User: The target is D-malate degradation protein R from Serratia fonticola.

Target sequence: MRVGSLHPQLHDFQARFPEIVVRLASSDRISNLFEEGIDCAIRGGILEDSTLVARHVCDVQMGLYASVDYLRSARAIRQPEDLQHHRWVGGFGIQRGKQLTWHLQSANRSIAVVGNSSLLIEDPDVAMSACLTGAGICSGAPFAVESYVKSGLLQPVLPEWHFAPRPIHIIYPTGKHLSVRVRSFVDWSFELMKTHPLLAMTPLALAKSRN

Starting minibinder: MKIFKLGNLIAYMADDGKIVNVFTKSGKEIVLEFDEDIEEVVEGAEFDSEEDKEEFIELHKEIDKYREENQ

The two are predicted to dock like this:
């Protein structure tokens, strides 16, 4: 999981506490990382390892995006049902039997849209790269796509619609005597992320901010 | 948006109550659509543990109760 808004301030923390090792991880192998000297990790979810503690920090609302090149030649998208006629590259599709479904919501409405994508990209970085090159519509966190939207490389798709929020956690070992410095980092990270405006940004707010 | 929590599960209910997205501790996602057969959802879903599966079934009852009281 990438948390772009945390990255610059993490640099300042590491300069003050060089002995503390932090990993921004998207892997199921977090427990092995702590054996390799990692003190804590930040990700969108936690492992089943009962020796790890997860502290819920915030929820990130995921939106839909596509490149200008893709949208130029694609069918018009005016409502969520139109998405069934488009290529989906990655995202949070739910497979039930033989159907891939996006579950989207807006103010007082929600809808399940069945997709026909033949290109399933599970790695979010690869999916974003494919989206940037015009392969289709992808999901993305506002903090992760903000620069692409502001530069015009990506355009919001149906910005009043979004996926369910994704919970973000800070993960660390349960050890009875967690060092003061690791605890300080966890507390600092929690407060920083909980209140950070970029992590609180919605797809609609991002879409409005470029104008 | 209504949030439900039980054990290691966090659930987010859309404002119209029709779709609920449930996340496990490891980040797996299970979706409950209105009037879905809970047994089919459970059979098709991936859980972190049998305890989480049991908690999901209990959470579903809480969600259904909320829907009845607010519809």
């Amino acid at each position: 999981m990438r948390v772009g808004s945390l990255h610059p301030q993490l640099h300042d923390f590491q300069a003050r506490f060089p002995e503390i090792v932090v990993r921004l991880a998207s892997s199921d192998r977090i427990s092995n990382l702590f054996e390799e000297g990692i003190d804590c990790a930040i990700r969108g979810g936690i492992l089943e390892d009962s020796t790890l503690v997860a502290r819920h920090v915030c929820d990130v609302q995921m939106g839909l995006y596509a490149s200008v090149d893709y949208l130029r030649s694609a069918r018009a998208i005016r409502q969520p049902e139109d998405l069934q006629h488009h290529r989906w590259v990655g995202g949070f599709g739910i497979q039930r039997g033989k159907q891939l479904t996006w579950h989207l919501q807006s103010a007082n409405r929600s809808i399940a849209v069945v997709g026909n994508s033949s290109l399933l990209i599970e790695d979010p970085d690869v999916a974003m790269s494919a989206c940037l090159t015009g392969a289709g519509i992808c999901s993305g966190a506002p903090f992760a796509v903000e620069s692409y939207v502001k530069s015009g490389l990506l355009q919001p798709v149906l910005p009043e619609w979004h996926f369910a929020p994704r919970p973000i956690h800070i993960i660390y070992p349960t050890g009875k005597h967690l060092s003061v410095r690791v605890r300080s980092f966890v507390d600092w990270s929690f407060e920083l992320m909980k209140t950070h405006p970029l992590l609180a940004m919605t797809p609609l707010a991002l879409a409005k901010s470029r104008n | 948006m209504k949030i439900f929590k039980l054990g290691n599960l966090i659930a987010y209910m859309a404002d119209d109550g029709k779709i609920v997205n449930v996340f496990t501790k490891s980040g797996k996602e299970i979706v409950l659509e209105f009037d879905e057969d809970i047994e089919e959802v459970v059979e098709g879903a991936e859980f972190d543990s049998e305890e989480d599966k049991e908690e999901f079934i209990e959470l579903h009852k809480e969600i259904d109760k909320y829907r009845e009281e607010n519809q």

Expert: All structures and binding effects here are model predictions, with nothing measured by assay.

User: Does I19V/E33D bring about stronger binding than the starting design has?

Expert: No, predicted binding weakens sharply. The binder's Ile19 originally rests against target His103, Ser110 and Ile111, while its Glu33 hydrogen-bonds to His103. Each substitution removes a carbon, so both may fall short of their partners, but the model finds no reliable placement for this design, and neither can be singled out.

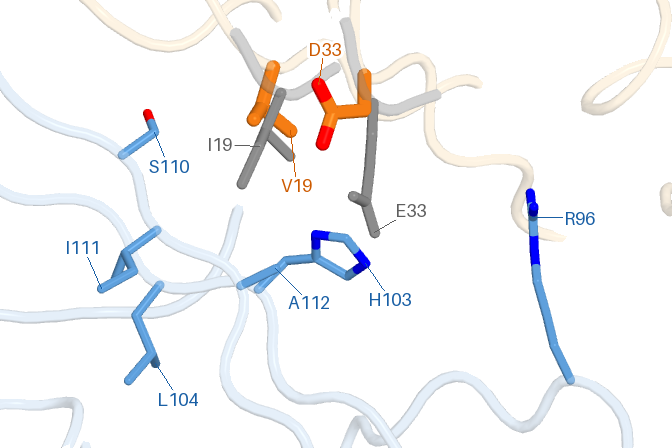
I19V/E33D near target His103, Ser110 and Ile111, with old side chains gray, new ones orange and target residues blue. Each close-up shows one of several predicted models, with close polar atoms joined by dashes; a bond that most other predictions lack is treated as absent in the text.

User: How does Y12M change affinity for the target?

Expert: It probably lowers it. The binder's Tyr12 lies against target Asp59 and Pro165 and hydrogen-bonds to Asp59. Methionine keeps the proline contact but has no hydroxyl to offer the aspartate, which likely explains the decline. Binder Glu29 also loses touch with target Ile94.

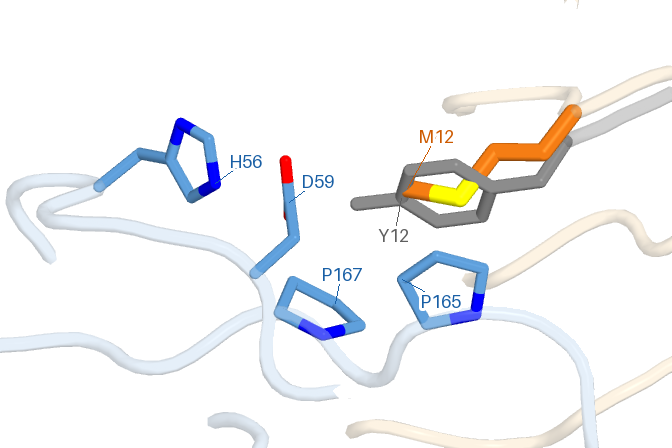
Y12M beside target Asp59 and Pro165.

User: Does D15P make this a better binder?

Expert: Yes, it is predicted to. In a binder loop, Asp15 only grazes target Ala107 and Asn108, whereas proline settles against both and against Gln105. Its ring offers a nonpolar surface and restricts the backbone, which may hold the loop in a suitable shape. This design becomes the current lead.

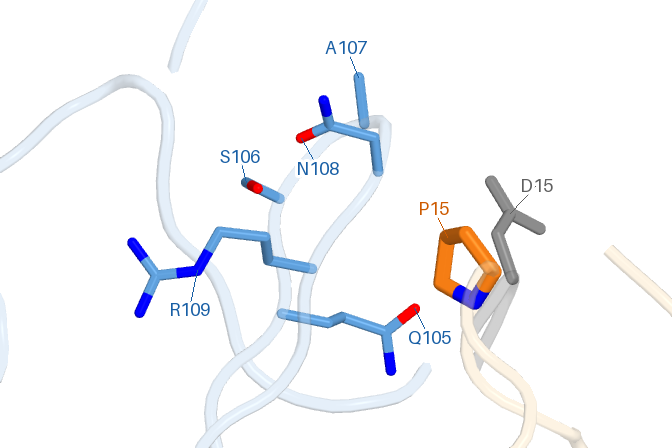
D15P beside target Gln105, Ala107 and Asn108.

User: Suppose I19D/N21E/V31M/E36L were introduced. What would happen to binding?

Expert: It would probably weaken greatly, and no dependable bound structure emerges. In the current lead, binder Ile19 and Val31 both touch target His103, Asn21 meets target Ala164, and Glu36 forms a salt bridge with target Arg96. Putting acids into packed positions and removing that bridge could each be costly, but their effects cannot be separated.

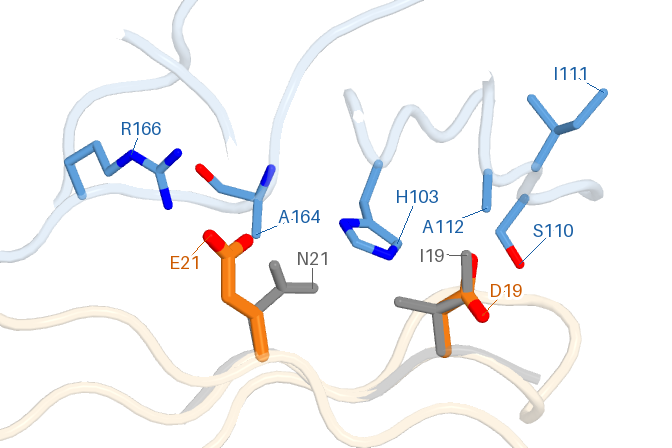
N21E and I19D overlaid on the earlier design's pose, near target His103, Ile111 and Ala164.

User: I'm tempted to drop F23N from the panel. Would that mean missing a better binder?

Expert: No, predicted binding declines steeply. The binder's Phe23, on its third strand, lies against target Arg166 and Pro167. An aromatic ring suits the flat or aliphatic parts of those residues, and small, polar asparagine presumably cannot replace it. The model can no longer place the binder with confidence.

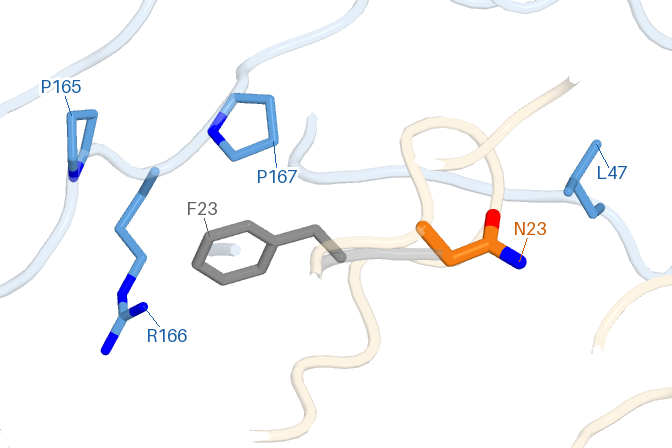
F23N overlaid on the earlier design's pose, near target Arg166 and Pro167.

User: Does N21L/E36D leave binding intact?

Expert: No, it is expected to impair binding severely. The current lead has Asn21 against target Ala164 and Glu36 paired with target Arg96. Leucine removes a polar group, while aspartate keeps the charge on a shorter side chain. With the bound arrangement uncertain, this design alone cannot show which matters.

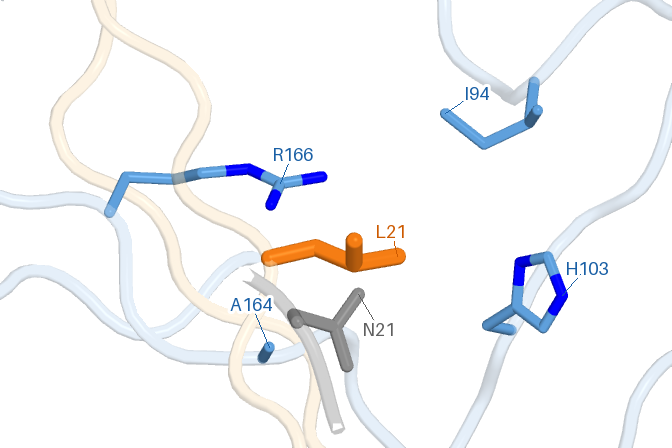
N21L overlaid on the earlier design's pose, near target Ala164 and Arg166.

User: Does E36D alone bring about stronger binding than the current lead has?

Expert: Yes, stronger binding is predicted. Binder Asp36 keeps the salt bridge to target Arg96, which now also pairs with binder Glu33 and hydrogen-bonds to the backbone of binder Val31. The shorter acid may draw the arginine closer to the binder's fourth strand. E36D is carried forward, and the result points to N21L as the likely problem in the previous design.

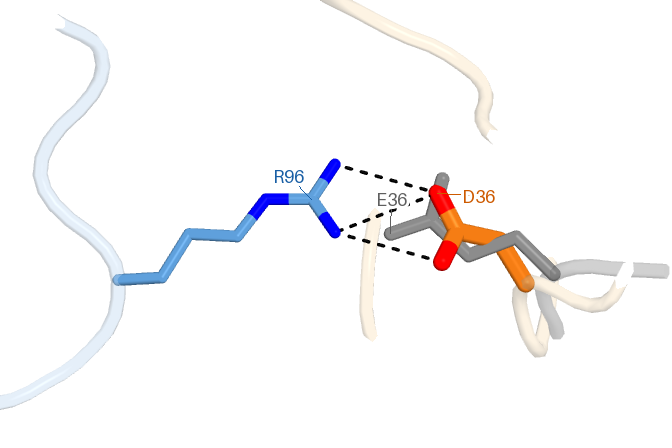
E36D beside target Arg96.

User: How does K25Q change affinity?

Expert: It probably leaves it unchanged. Binder Lys25 touches target Ile46, and their backbones share a hydrogen bond, which needs no particular side chain. Glutamine preserves this and adds contact with target Leu47, to no clear benefit. The current lead stays as it is.

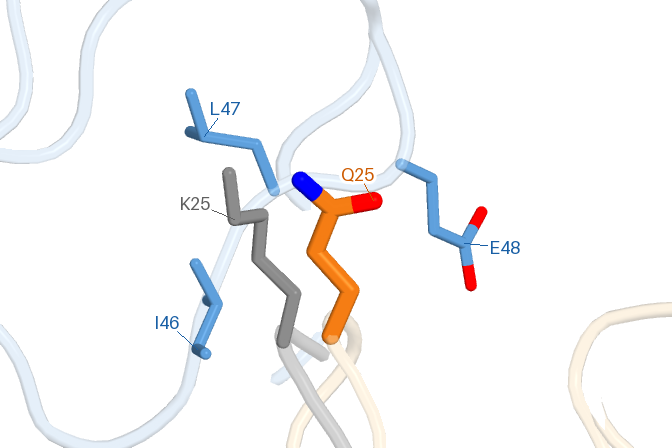
K25Q beside target Ile46 and Leu47.

User: Does Y12W/E33Q make this a better binder?

Expert: No, the model makes it a far worse one, with no trustworthy pose. Tryptophan is bulkier than binder Tyr12 and lacks the hydroxyl suited to target Asp59. Glutamine removes the charge with which binder Glu33, also bonded to target His103, pairs with target Arg96. Either or both could be responsible.

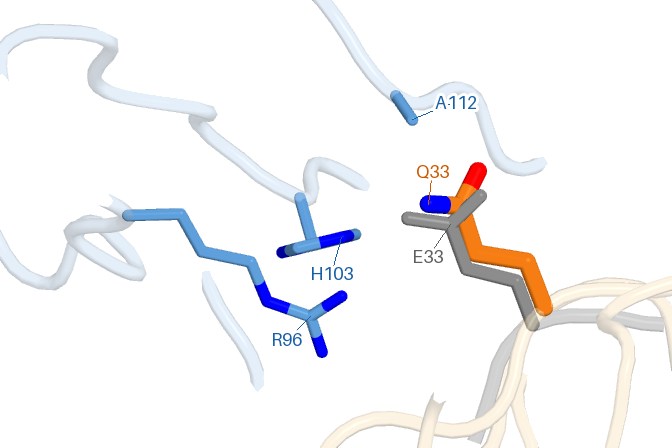
E33Q near target Arg96 and His103.

User: Suppose I3T/I19W/K25Q/I57L were introduced. What would happen?

Expert: Binding would likely improve, making this the current lead. Binder Trp19 keeps isoleucine's contacts with target His103, Ser110 and Ile111 and extends to Ala112. Binder Gln25 leaves target Ile46 for Ala54, while positions 3 and 57 make no lasting target contact.

Elsewhere, binder Ile10 meets target His56, Lys18 bonds to the backbone of target Ser110, and Phe23 gains target Pro165. Binder Ala14 loses target Gln105, and Glu33 loses target Arg96. The broad tryptophan ring is a plausible contributor, but no design isolates it.

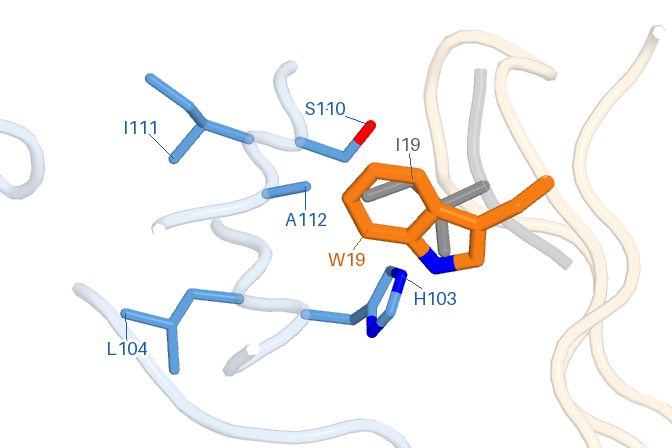
I19W beside target His103, Ser110, Ile111 and Ala112.

User: I'm tempted to drop N8K/F34K. Would that mean missing a better binder?

Expert: Yes, keep it, as it is predicted to bind better and becomes the current lead. Neither binder position holds a stable contact with the target before or after, so the contacts do not explain the gain.

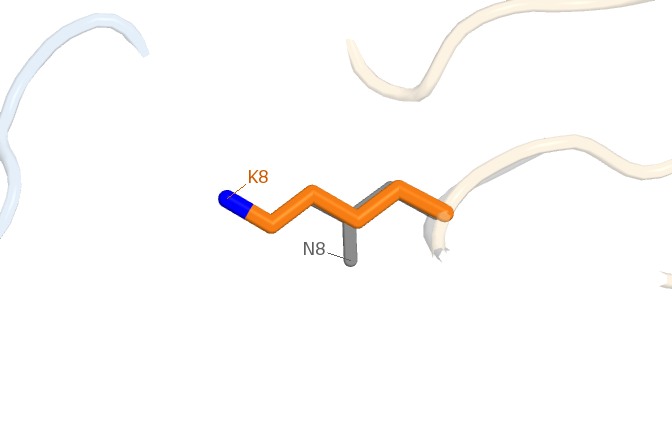
N8K, with no target residue close enough to be drawn.

User: Does I10S leave binding intact?

Expert: No, it impairs modelled binding. Ile10, on the binder's second strand, presses against target His56. Serine loses that contact and merely brushes target Pro167, suggesting that the position needs enough nonpolar bulk to reach the histidine.

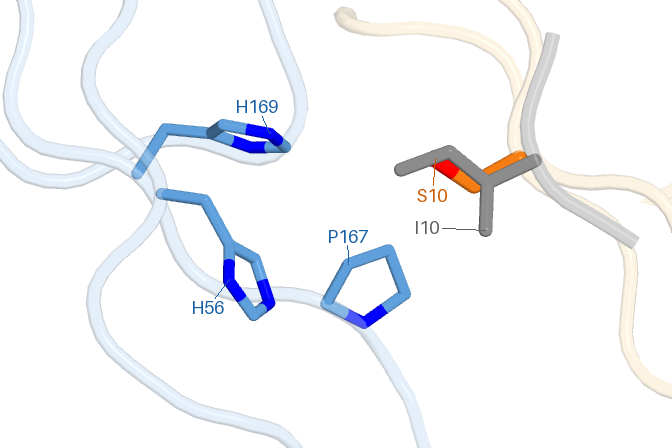
I10S near target His56 and Pro167.

User: Does K5M/K18R/Q25M/E29R bring about stronger binding than the current lead has?

Expert: No, predicted binding weakens greatly. Binder Glu29 forms a salt bridge with target Arg166, which the charge reversal removes. Arg29 instead lies against target Phe92 and Ile94 and bonds to the Phe92 backbone.

Binder Met5 loses a faint contact with target His56, Arg18 keeps the bond to target Ser110, and Met25 adds target His169 to Ala54. Binder Phe23 also loses target Ala164. The broken salt bridge is a likely cause, though it is not isolated.

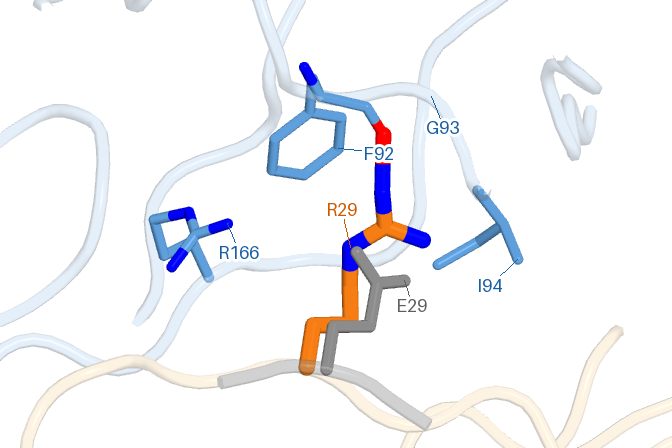
E29R near target Phe92, Ile94 and Arg166.

User: How does F23R change affinity?

Expert: It probably lowers it a great deal. In the current lead, binder Phe23 covers the target stretch from Ala164 to Pro167. Arginine bonds to the backbone of target Pro165 but gives up that packing and sets a positive charge near target Arg166. Repulsion may compound the damage, as binder Glu29 loses its bridge to Arg166. Binder Ile10 also leaves target His56.

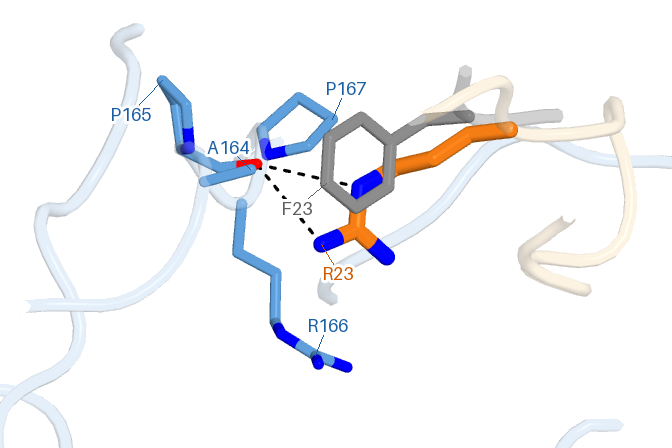
F23R beside target Ala164, Pro165, Arg166 and Pro167.

User: Does M1L/I10V/Y12E/P15K make this a better binder?

Expert: No, a much worse one is predicted, and the binder shifts on the target. Binder Leu1 loses methionine's contact with target Pro165, and Val10 no longer reaches target His56. Glu12 abandons target Asp59, as might be expected of another acid, and scarcely meets Pro165. Binder Lys15 keeps target Ala107 and makes a backbone hydrogen bond with Gln105, but loses Asn108.

The shift also brings binder Asp48 near the like-charged target Glu48. With so much altered, no single substitution can be blamed.

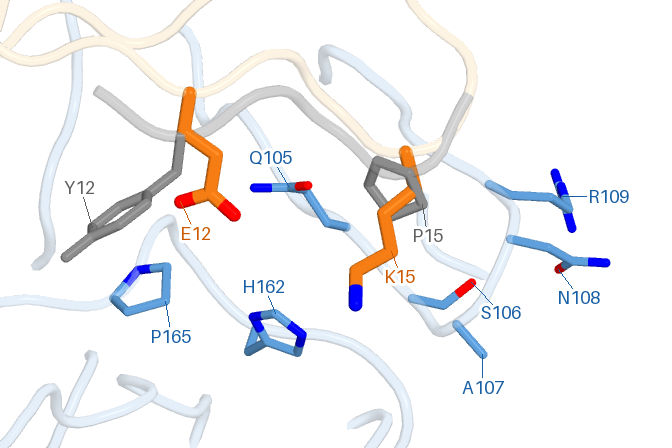
P15K and Y12E near target Gln105, Ala107, Asn108 and Pro165.

User: Suppose F23Q were introduced. What would happen to binding?

Expert: It would probably weaken. Binder Gln23 bonds to the backbone of target Pro165 and still touches Arg166, but lacks phenylalanine's wider coverage. Binder Ile10 again loses target His56, and new contacts with target Leu47, Leu104 and Arg109 apparently do not compensate. The drop is milder than with arginine, perhaps because glutamine is uncharged.

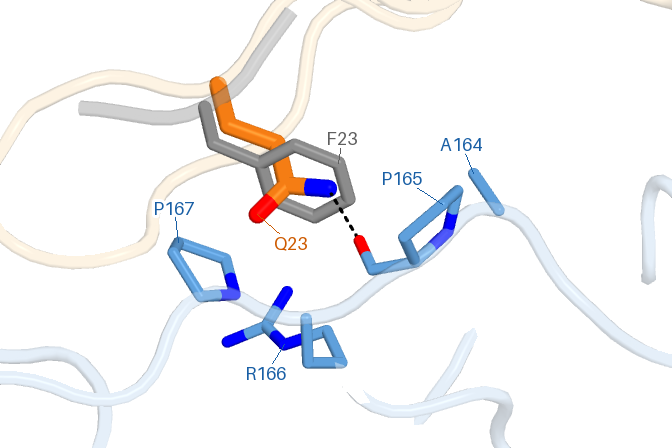
F23Q beside target Pro165 and Arg166.

User: I'm tempted to drop F23N/V31F. Would that mean missing a better binder?

Expert: No, computed binding declines. Binder Asn23 retains only target Pro167 from the stretch that phenylalanine covers. Binder Phe31 touches target Ile94 and His103, as valine does, but the backbone bond to target Arg96 is gone. The drop is smaller than for F23N alone, but that design builds on an earlier lead, so V31F cannot be credited with a rescue.

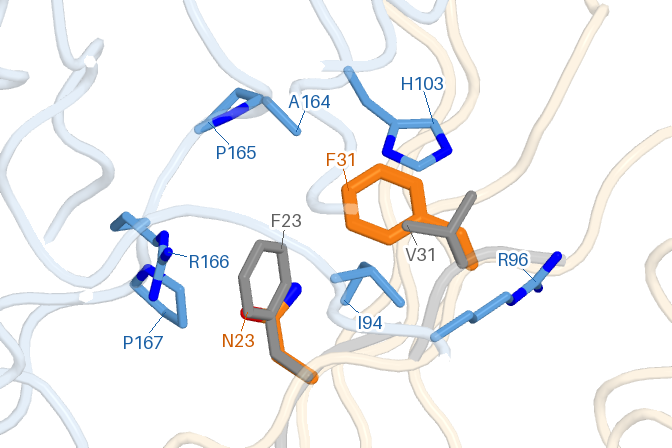
F23N/V31F near target Ile94, Arg96, His103 and Pro167.

User: Does Y12R/K18L/F23N/E29P leave binding intact?

Expert: No, it is predicted to impair binding badly, and the binder moves. Binder Arg12 forms a salt bridge with target Asp59 but loses tyrosine's packing. Leu18 loses the bond to target Ser110, Asn23 leaves the Ala164 to Pro167 stretch of the target, and Pro29 trades the bridge to target Arg166 for contact with Ile94. Proline may also distort the binder's strand. The new charge pair seems unable to offset these combined losses.

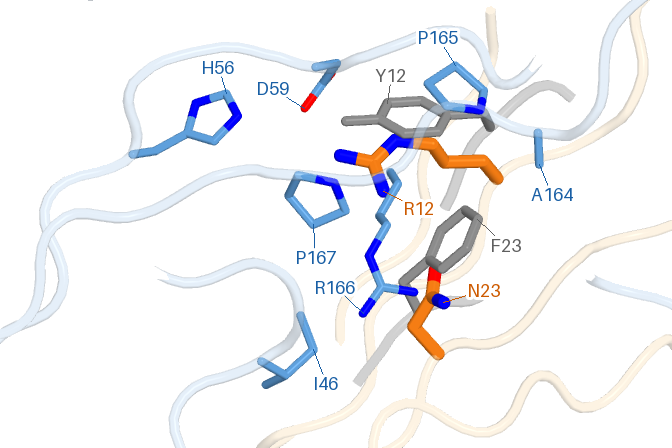
Y12R and F23N near target Asp59, Pro165, Arg166 and Pro167.

User: Which design is best overall?

Expert: It is the one carrying I3T/N8K/D15P/I19W/K25Q/F34K/E36D/I57L. It is predicted to bind far better than the starting design, with a confidently modelled interface.

Its sequence is: MKTFKLGKLIAYMAPDGKWVNVFTQSGKEIVLEKDDDIEEVVEGAEFDSEEDKEEFLELHKEIDKYREENQ

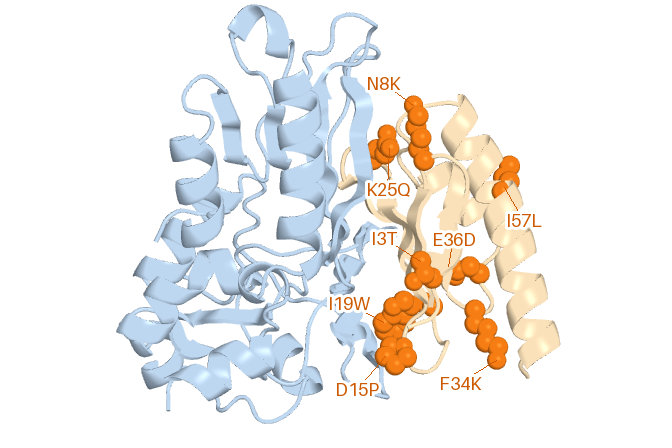
The final complex, with the target pale blue, the binder pale orange and side chains that differ from the start as orange spheres.

User: What does this target want from a binder?

Expert: The predictions favor nonpolar and aromatic side chains along the binder's strands. The clearest cases are Phe23 over target Ala164 to Pro167, Ile10 against target His56, and Tyr12, which both touches target Pro165 and bonds to Asp59. Trp19 and Val31 pack around target His103, although their individual contributions are less certain.

In the loops, the predictions favor Pro15 against target Gln105, Ala107 and Asn108, with nearby Asp16 and Lys18 bonding to target Ser110. Acids suit the target's arginines, with Glu29 facing Arg166 and the shorter Asp36 preferred at Arg96. Binder Glu33 adds a hydrogen bond to target His103, while position 25 accepts lysine or glutamine.

The predictions argue against polar replacements for binder Phe23, serine at position 10, methionine at 12 and probably leucine at 21. Positive charge near target Arg166 also looks best avoided.